The target, the TonB protein from Yersiniaceae: MFKPLMLSIALALCACTASNAPQGPKPKPISRLNPNYPVYAVDNKIEGYVKLRYDVGADGKVSEVRILDAQPRGLFEDKVIAAMAQWRFEKNQPYKDVDMTVRFKMASAEML

The starting binder, a nanobody of 112 residues: EVQLVESGGGLVQAGGSLRLSCVASGINLSNNRIAWYRQPPGNERDWVATIFGGIKFYADSVKGRFTVSRDNAKNTLYLQMNSLEPEDTATYYCWDEKNQIWGQGTLVTVSS

Co-folded model of the target and the binder:
Amino acid sequence: MFKPLMLSIALALCACTASNAPQGPKPKPISRLNPNYPVYAVDNKIEGYVKLRYDVGADGKVSEVRILDAQPRGLFEDKVIAAMAQWRFEKNQPYKDVDMTVRFKMASAEML
Amino acid sequence: EVQLVESGGGLVQAGGSLRLSCVASGINLSNNRIAWYRQPPGNERDWVATIFGGIKFYADSVKGRFTVSRDNAKNTLYLQMNSLEPEDTATYYCWDEKNQIWGQGTLVTVSS
Repeated sequence: MFKPLMLSIALALCACTASNAPQGPKPKPISRLNPNYPVYAVDNKIEGYVKLRYDVGADGKVSEVRILDAQPRGLFEDKVIAAMAQWRFEKNQPYKDVDMTVRFKMASAEML
Repeated sequence: EVQLVESGGGLVQAGGSLRLSCVASGINLSNNRIAWYRQPPGNERDWVATIFGGIKFYADSVKGRFTVSRDNAKNTLYLQMNSLEPEDTATYYCWDEKNQIWGQGTLVTVSS
């Protein structure tokens, strides 16, 4: 039966052509330090935010960050970068495109 | 003395690729936050990409087209630029945040 054999081969090979599916669950954070508030911003009472999207690798670390917006520009991004370099998540739960807004308010920095 | 020297700029047609290098002396790139910036003609200097703590950070405008990387043995930061567009025309700079030092820049011109 030619069709049953071709269907069997096609099913094995066509698994590679399945539509993109949503990702698995987001990894739980193990350690996620808040960014430090920049001294210049504290001294001048400047508040703001950094809006970003990031990936978590299977090693439980942030692998890539895409900064989408920052207000004011150039003031808070470096503190966010420094904090994210130290973040740790559960391993073997890779996840792409986590949205986050880090808000800087005079009481403390907040991650939402 | 701390120095950053960029190279690899040139004239390229849209859709082409270039690889920029930033060779550092007087500092250890693996421990410092070094970033790529660019300044389009007549415009402000804009952040492009950073590698820090093994994490790659990108401006949204270059995501998926540019890749930042580092060779610690050569104390060199790289920017691989693919799918270049005329809007990528700029002088590209390295920036060392800790020492507040800019490189001399390397000009990239993308023709349509």

The site on TonB combines a strand running from Ser63 to Leu68, a helical surface made of Asp78, Ile81, Ala82, Met84, Ala85 and Gln86, and the loop residues Val62 and Arg73. Residues are numbered sequentially along each chain, without an antibody numbering scheme. Every mutation is in the binder and is made on the running best, initially the starting design, which has no reliably modelled position on the target. All structures and effects here are computed predictions, and real binding may differ.

Problem 1. In CDR2, what follows from changing isoleucine 55 to leucine and tyrosine 58 to serine?

Solution. The pair is predicted to diminish binding. One mutation moves a branch and the other removes an aromatic ring, but neither design docks convincingly, so contacts cannot explain the result. The starting design stays.

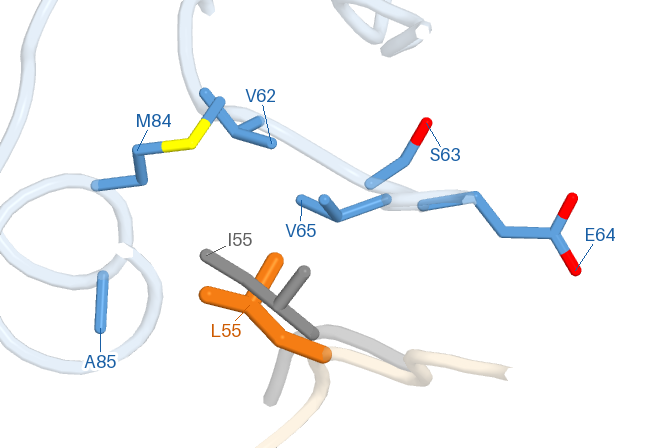
Isoleucine 55 to leucine near target Val62, Ser63 and Ala85, with the old side chain gray, the new one orange and the target's residues blue. Dashes in these pictures mark polar contacts in a single prediction; the description keeps to bonds found in a majority of the models.

Problem 2. What about arginine 33 to proline in CDR1, together with tyrosine 58 to leucine?

Solution. This variant is predicted to bind more weakly and is dropped. Proline removes a charge and constrains the backbone, while leucine gives up a ring and its hydroxyl. Without a dependable structure, the cause stays open.

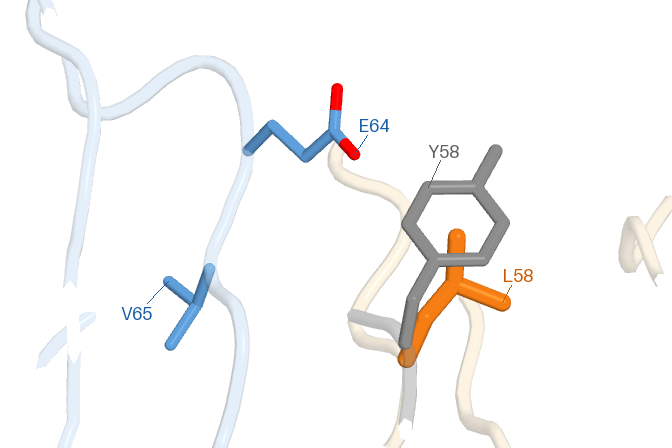
Tyrosine 58 to leucine, with target Glu64 and Val65.

Problem 3. How does glycine 53 to leucine, in CDR2, affect the design?

Solution. It is predicted to boost binding and is carried forward. The binder now takes a defined position, with Leu53 resting against Ala85 on the target's helix. Glycine has no side chain to cover that alanine's methyl group, so the added nonpolar contact plausibly helps anchor the loop.

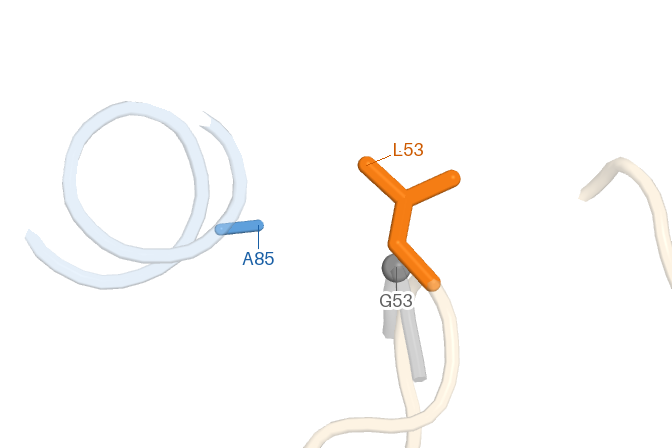
Glycine 53 to leucine, with target Ala85.

Problem 4. The next round changes lysine 56 to arginine in CDR2. What happens?

Solution. Predicted binding is essentially unchanged, and the mutation is not kept. Both residues form a backbone hydrogen bond with target Val65. Arginine adds a salt bridge to target Glu64, but binder Thr50 loses its contact with target Ile81, and the two effects may cancel.

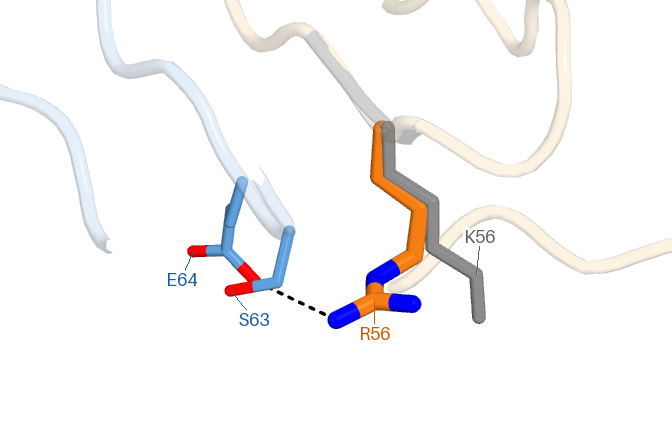
Lysine 56 to arginine, with target Ser63 and Glu64.

Problem 5. What does isoleucine 55 to leucine do by itself?

Solution. It is expected to hurt badly and is discarded. Ile55 fits against target Val62, Ser63 and Ala85, where strand meets helix, whereas the leucine variant has no reliable placement. The two side chains are isomers, so shape probably matters: isoleucine branches at the beta carbon, next to the backbone, and leucine one carbon farther out.

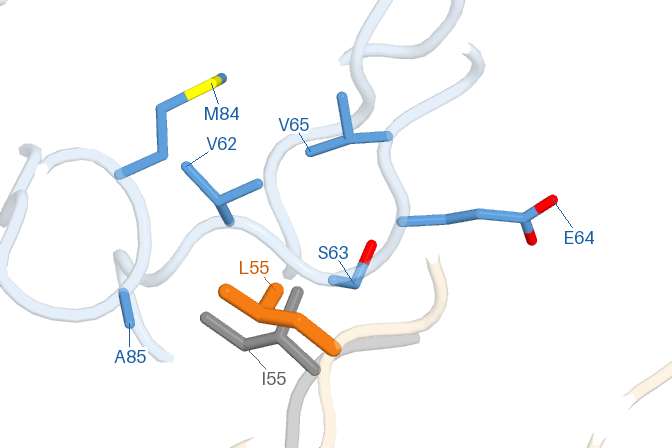
Isoleucine 55 to leucine, with target Val62, Ser63 and Ala85 among the residues drawn.

Problem 6. And isoleucine 55 to tyrosine?

Solution. The variant is predicted to bind far more weakly, so Ile55 stays. No convincing complex forms in the model. A long, rigid ring may not fit the space that isoleucine occupies by target Val62 and Ala85.

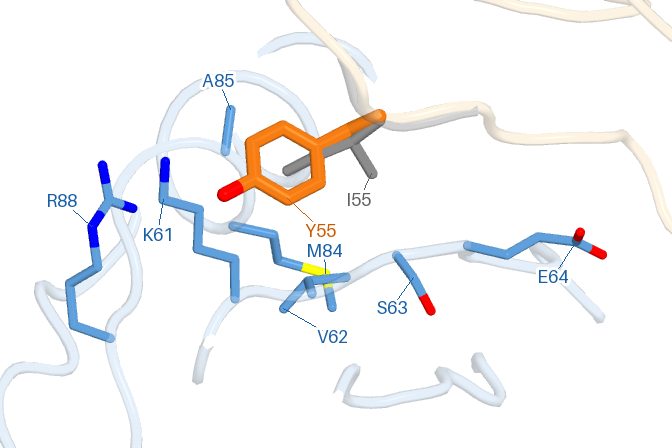
Isoleucine 55 to tyrosine, laid onto the earlier design's pose near target Val62, Ser63, Ala85 and Arg88.

Problem 7. What comes of combining leucine 53 to tyrosine with tyrosine 58 to phenylalanine?

Solution. The combination is expected to hurt and is set aside. In the running best, Leu53 covers target Ala85, while Tyr58 lies against target Glu64 and makes backbone hydrogen bonds with Val65 and Ile67. The variant's position is uncertain, and either the added bulk at 53 or the missing hydroxyl at 58 could be responsible.

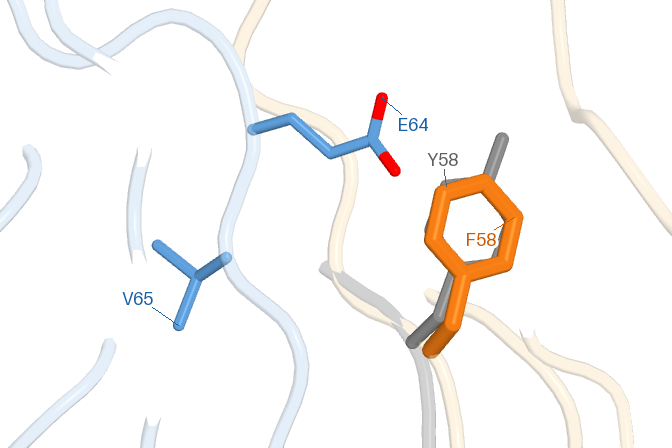
Tyrosine 58 to phenylalanine, with target Glu64 and Val65.

Problem 8. In CDR2, what is the effect of phenylalanine 52 to glutamine?

Solution. A large loss of binding is predicted, and Phe52 is retained. Its ring lies over target Ala82 and Ala85, and with glutamine the binder no longer docks reliably. Small alanines leave a shallow nonpolar surface, which a flat ring probably covers better than a flexible polar amide.

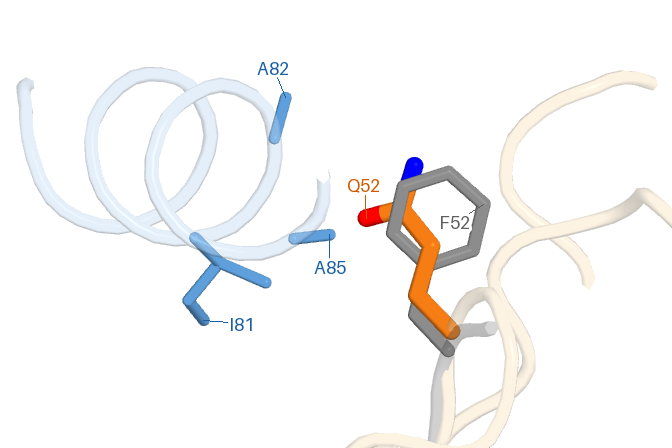
Phenylalanine 52 to glutamine, with target Ile81, Ala82 and Ala85.

Problem 9. How does the design respond to isoleucine 55 to valine plus phenylalanine 57 to asparagine, both in CDR2?

Solution. It is predicted to bind much more weakly, and the pair is dropped. Ile55 sits by target Val62, Ser63 and Ala85, and Phe57 spans Val65 on the strand and Ile81 on the helix. Both mutations remove nonpolar surface and the modelled complex becomes unreliable, but this round cannot separate their effects.

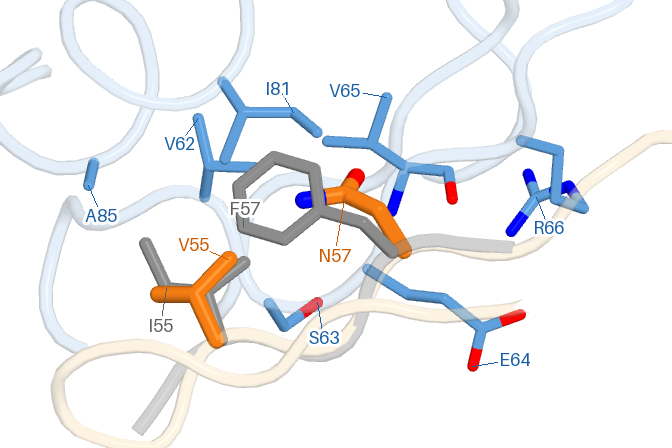
Isoleucine 55 to valine and phenylalanine 57 to asparagine, laid onto the earlier design's pose near target Val62, Val65, Ile81 and Ala85.

Problem 10. What does tyrosine 58 to glutamine do?

Solution. It makes little difference to predicted binding, so Tyr58 stays. The backbone hydrogen bonds with target Val65 and Ile67 survive. Where tyrosine leans on target Glu64, glutamine hydrogen bonds to it and also touches Arg66, and binder Phe52 picks up a contact with target Ile81. A ring at 58 appears dispensable if the replacement suits these charged neighbours.

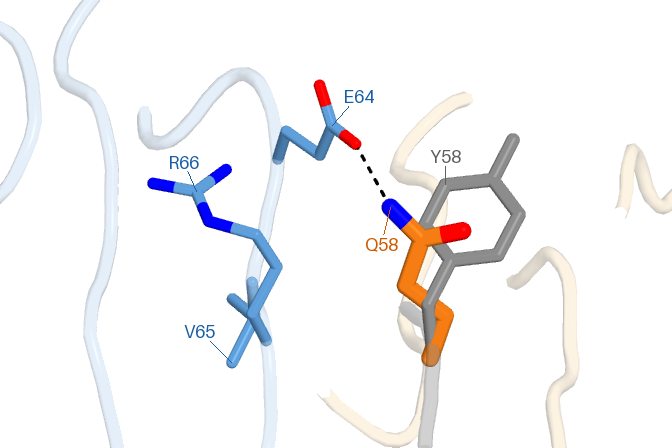
Tyrosine 58 to glutamine, with target Glu64, Val65 and Arg66.

Problem 11. What happens with isoleucine 55 to valine alone?

Solution. This variant is predicted to bind more tightly and becomes the running best. Val55 keeps the contacts with target Val62 and Ala85 and gives up the one with Ser63. Valine retains the beta branch in a smaller side chain, which may let the loop settle more comfortably. The result also points to Asn57 as the likely trouble in round 9.

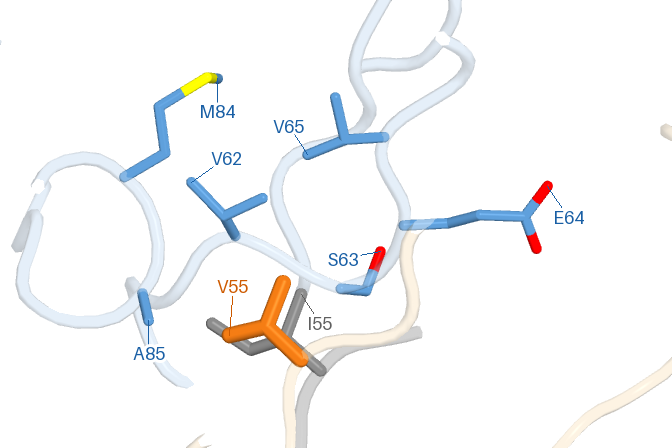
Isoleucine 55 to valine, with target Val62, Ser63 and Ala85 among the residues drawn.

Problem 12. How does tyrosine 58 to histidine fare?

Solution. It is predicted to diminish binding sharply and is not adopted. Tyr58's contact with target Glu64 and its backbone bonds to the strand give way to an uncertain arrangement. Glutamine was tolerated here, though alongside Ile55, so polarity alone is an unlikely cause. The contacts do not show why histidine differs.

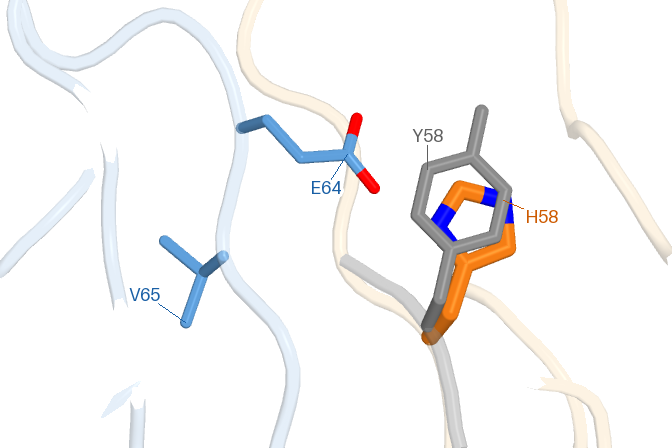
Tyrosine 58 to histidine, with target Glu64 and Val65.

Problem 13. In CDR2, what results from threonine 50 to asparagine?

Solution. The mutation is expected to hurt greatly, and Thr50 remains. Threonine touches target Ile81, while the asparagine variant has no dependable position. Threonine's methyl group and beta branch may suit both this nonpolar neighbour and the binder's own fold better than an amide does.

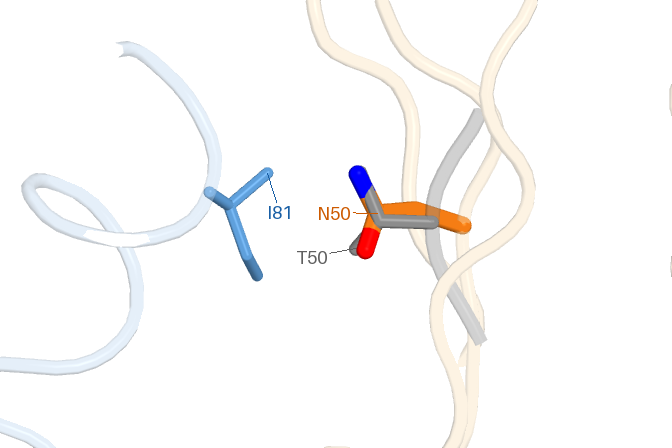
Threonine 50 to asparagine, with target Ile81.

Problem 14. What about phenylalanine 52 to proline, paired with tyrosine 58 to tryptophan?

Solution. Much weaker binding is predicted, and neither mutation is kept. Proline removes the ring covering target Ala82 and Ala85, and tryptophan puts a larger one beside Glu64. The model cannot place the variant with confidence. Losing Phe52 was costly in round 8, but tryptophan's share is unknown.

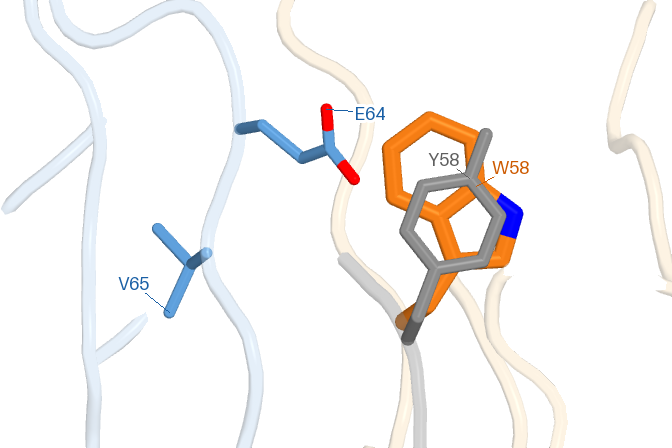
Tyrosine 58 to tryptophan, with target Glu64 and Val65.

Problem 15. What is the effect of lysine 56 to threonine?

Solution. It is predicted to diminish binding severely and is discarded. Lys56 hydrogen bonds to target Val65 through its backbone, which threonine could also do, yet the variant fails to dock reliably. Since arginine was tolerated, a long, positive side chain may matter near target Glu64, though Lys56's own contacts do not show this.

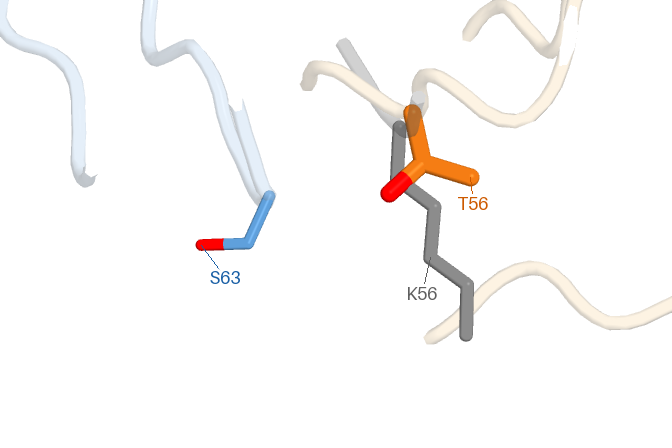
Lysine 56 to threonine, laid onto the earlier design's pose beside target Ser63.

Problem 16. What follows when lysine 56 to arginine is combined with glutamate 97 to lysine in CDR3?

Solution. Together they are predicted to boost binding, and both enter the running best. Glu97 held a negative charge close to target Asp78, whereas Lys97 lies against that aspartate and forms a salt bridge. Arg56 keeps the backbone bond to target Val65, adds hydrogen bonds to the backbone of Ser63 and pairs with Glu64. Arginine alone was neutral in round 4, which suggests that turning repulsion into attraction at 97 matters. However, that round had Ile55, and Lys97 is not tested alone, so the credit stays with the pair.

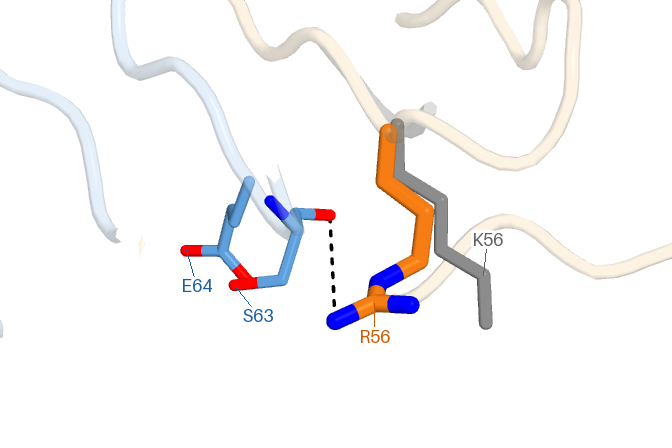
Lysine 56 to arginine, with target Ser63 and Glu64.

Problem 17. How do valine 55 to alanine and phenylalanine 57 to leucine act together?

Solution. The variant is predicted to bind far more weakly and is dropped. Val55 meets target Val62 and Ala85, and Phe57 now nestles among target Val65, Ile81, Met84 and Ala85. Shrinking both probably leaves this nonpolar surface underfilled, but with no reliable complex, neither can be singled out.

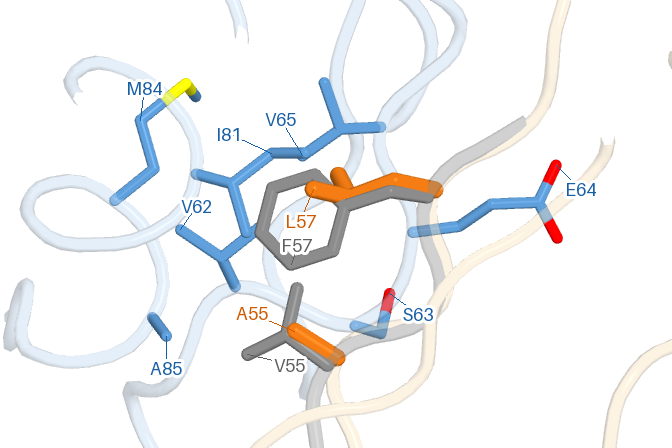
Valine 55 to alanine and phenylalanine 57 to leucine, laid onto the earlier design's pose near target Val62, Val65, Ile81, Met84 and Ala85.

Problem 18. What does phenylalanine 57 to tryptophan do?

Solution. It is expected to hurt substantially, so Phe57 stays. Tryptophan is also aromatic, but the binder loses its defined position. The hollow lined by target Val65, Ile81, Met84 and Ala85 may be too tight for a double ring. Together with the asparagine and leucine variants, this suggests a close fit to phenylalanine.

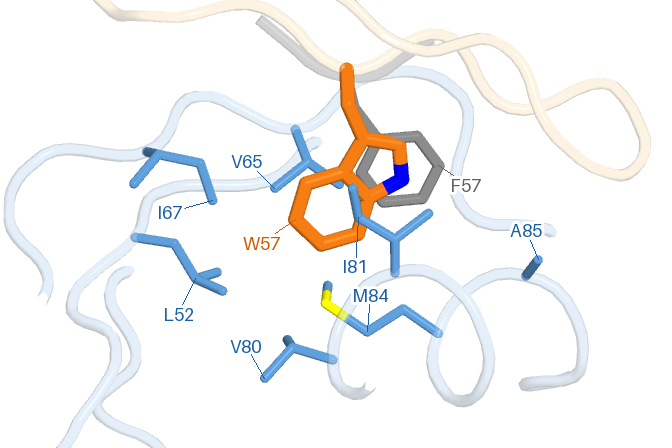
Phenylalanine 57 to tryptophan, with target Val65, Ile67, Ile81, Met84 and Ala85 among the residues drawn.

Problem 19. In CDR1, what comes of serine 30 to glutamate and arginine 33 to methionine?

Solution. Predicted binding stays about level, and the running best stands. Neither residue at 30 makes a lasting contact with the target. Arg33 forms a salt bridge with target Asp78, hydrogen bonds to its backbone and touches Ile81. Met33 gives up the polar links and rests on Ile81 and Ala82, while binder Lys63 comes near the like charge of target Arg53. Nonpolar contact may roughly make up for these costs.

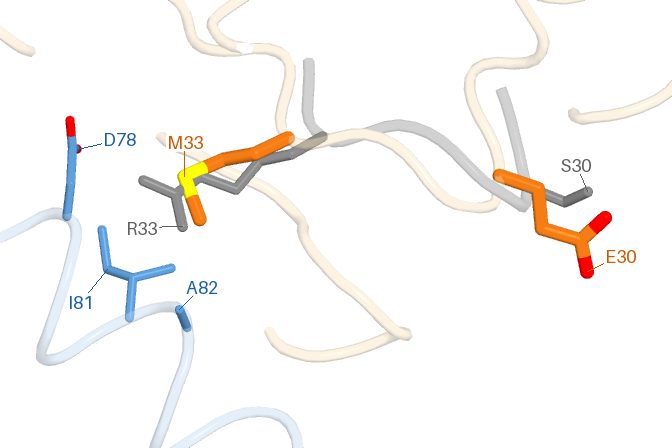
Arginine 33 to methionine and serine 30 to glutamate, with target Asp78, Ile81 and Ala82.

The overall best design comes from round 16 and carries glycine 53 to leucine, isoleucine 55 to valine, lysine 56 to arginine and glutamate 97 to lysine. It is predicted to bind far more tightly than the starting design, with moderate confidence in the modelled interface.

Its sequence: EVQLVESGGGLVQAGGSLRLSCVASGINLSNNRIAWYRQPPGNERDWVATIFLGVRFYADSVKGRFTVSRDNAKNTLYLQMNSLEPEDTATYYCWDKKNQIWGQGTLVTVSS

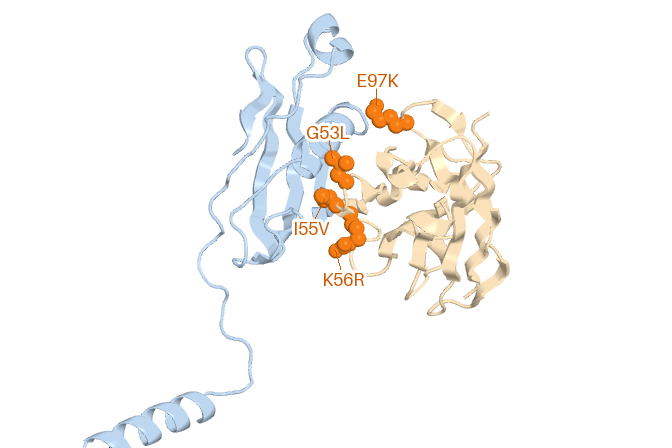
The whole final complex, with the target pale blue, the binder pale orange and the side chains that differ from the start as orange spheres.

Against this TonB site, the predictions favor a CDR2 that pairs its backbone with the target's strand and lays closely fitted nonpolar side chains on the helix. Binder Arg56 and Tyr58, joined by framework Asp60, make the backbone bonds to target Ser63, Val65 and Ile67. The preferred side chains are phenylalanine at 57 between strand and helix, phenylalanine at 52 over target Ile81, Ala82 and Ala85, leucine at 53 on Ala85, and a small beta-branched valine at 55 beside Val62. In the framework, binder Trp47 touches target Ile67 and Ile81, Asp46 pairs with target Arg73, and Lys63 lies against target Arg66 and Leu68, though none of these is varied.

Around that core, the predictions favor long positive side chains facing the target's acids: Arg56 at Glu64 and Lys97 at Asp78, a gain seen only as a pair. There is some latitude at 58, for tyrosine or glutamine, and apparently at 33, for arginine or methionine. They argue against leucine or tyrosine at 55, tryptophan at 57, glutamine at 52, asparagine at 50, threonine at 56 and histidine at 58, and more tentatively against smaller side chains at 57 or a negative charge beside target Asp78.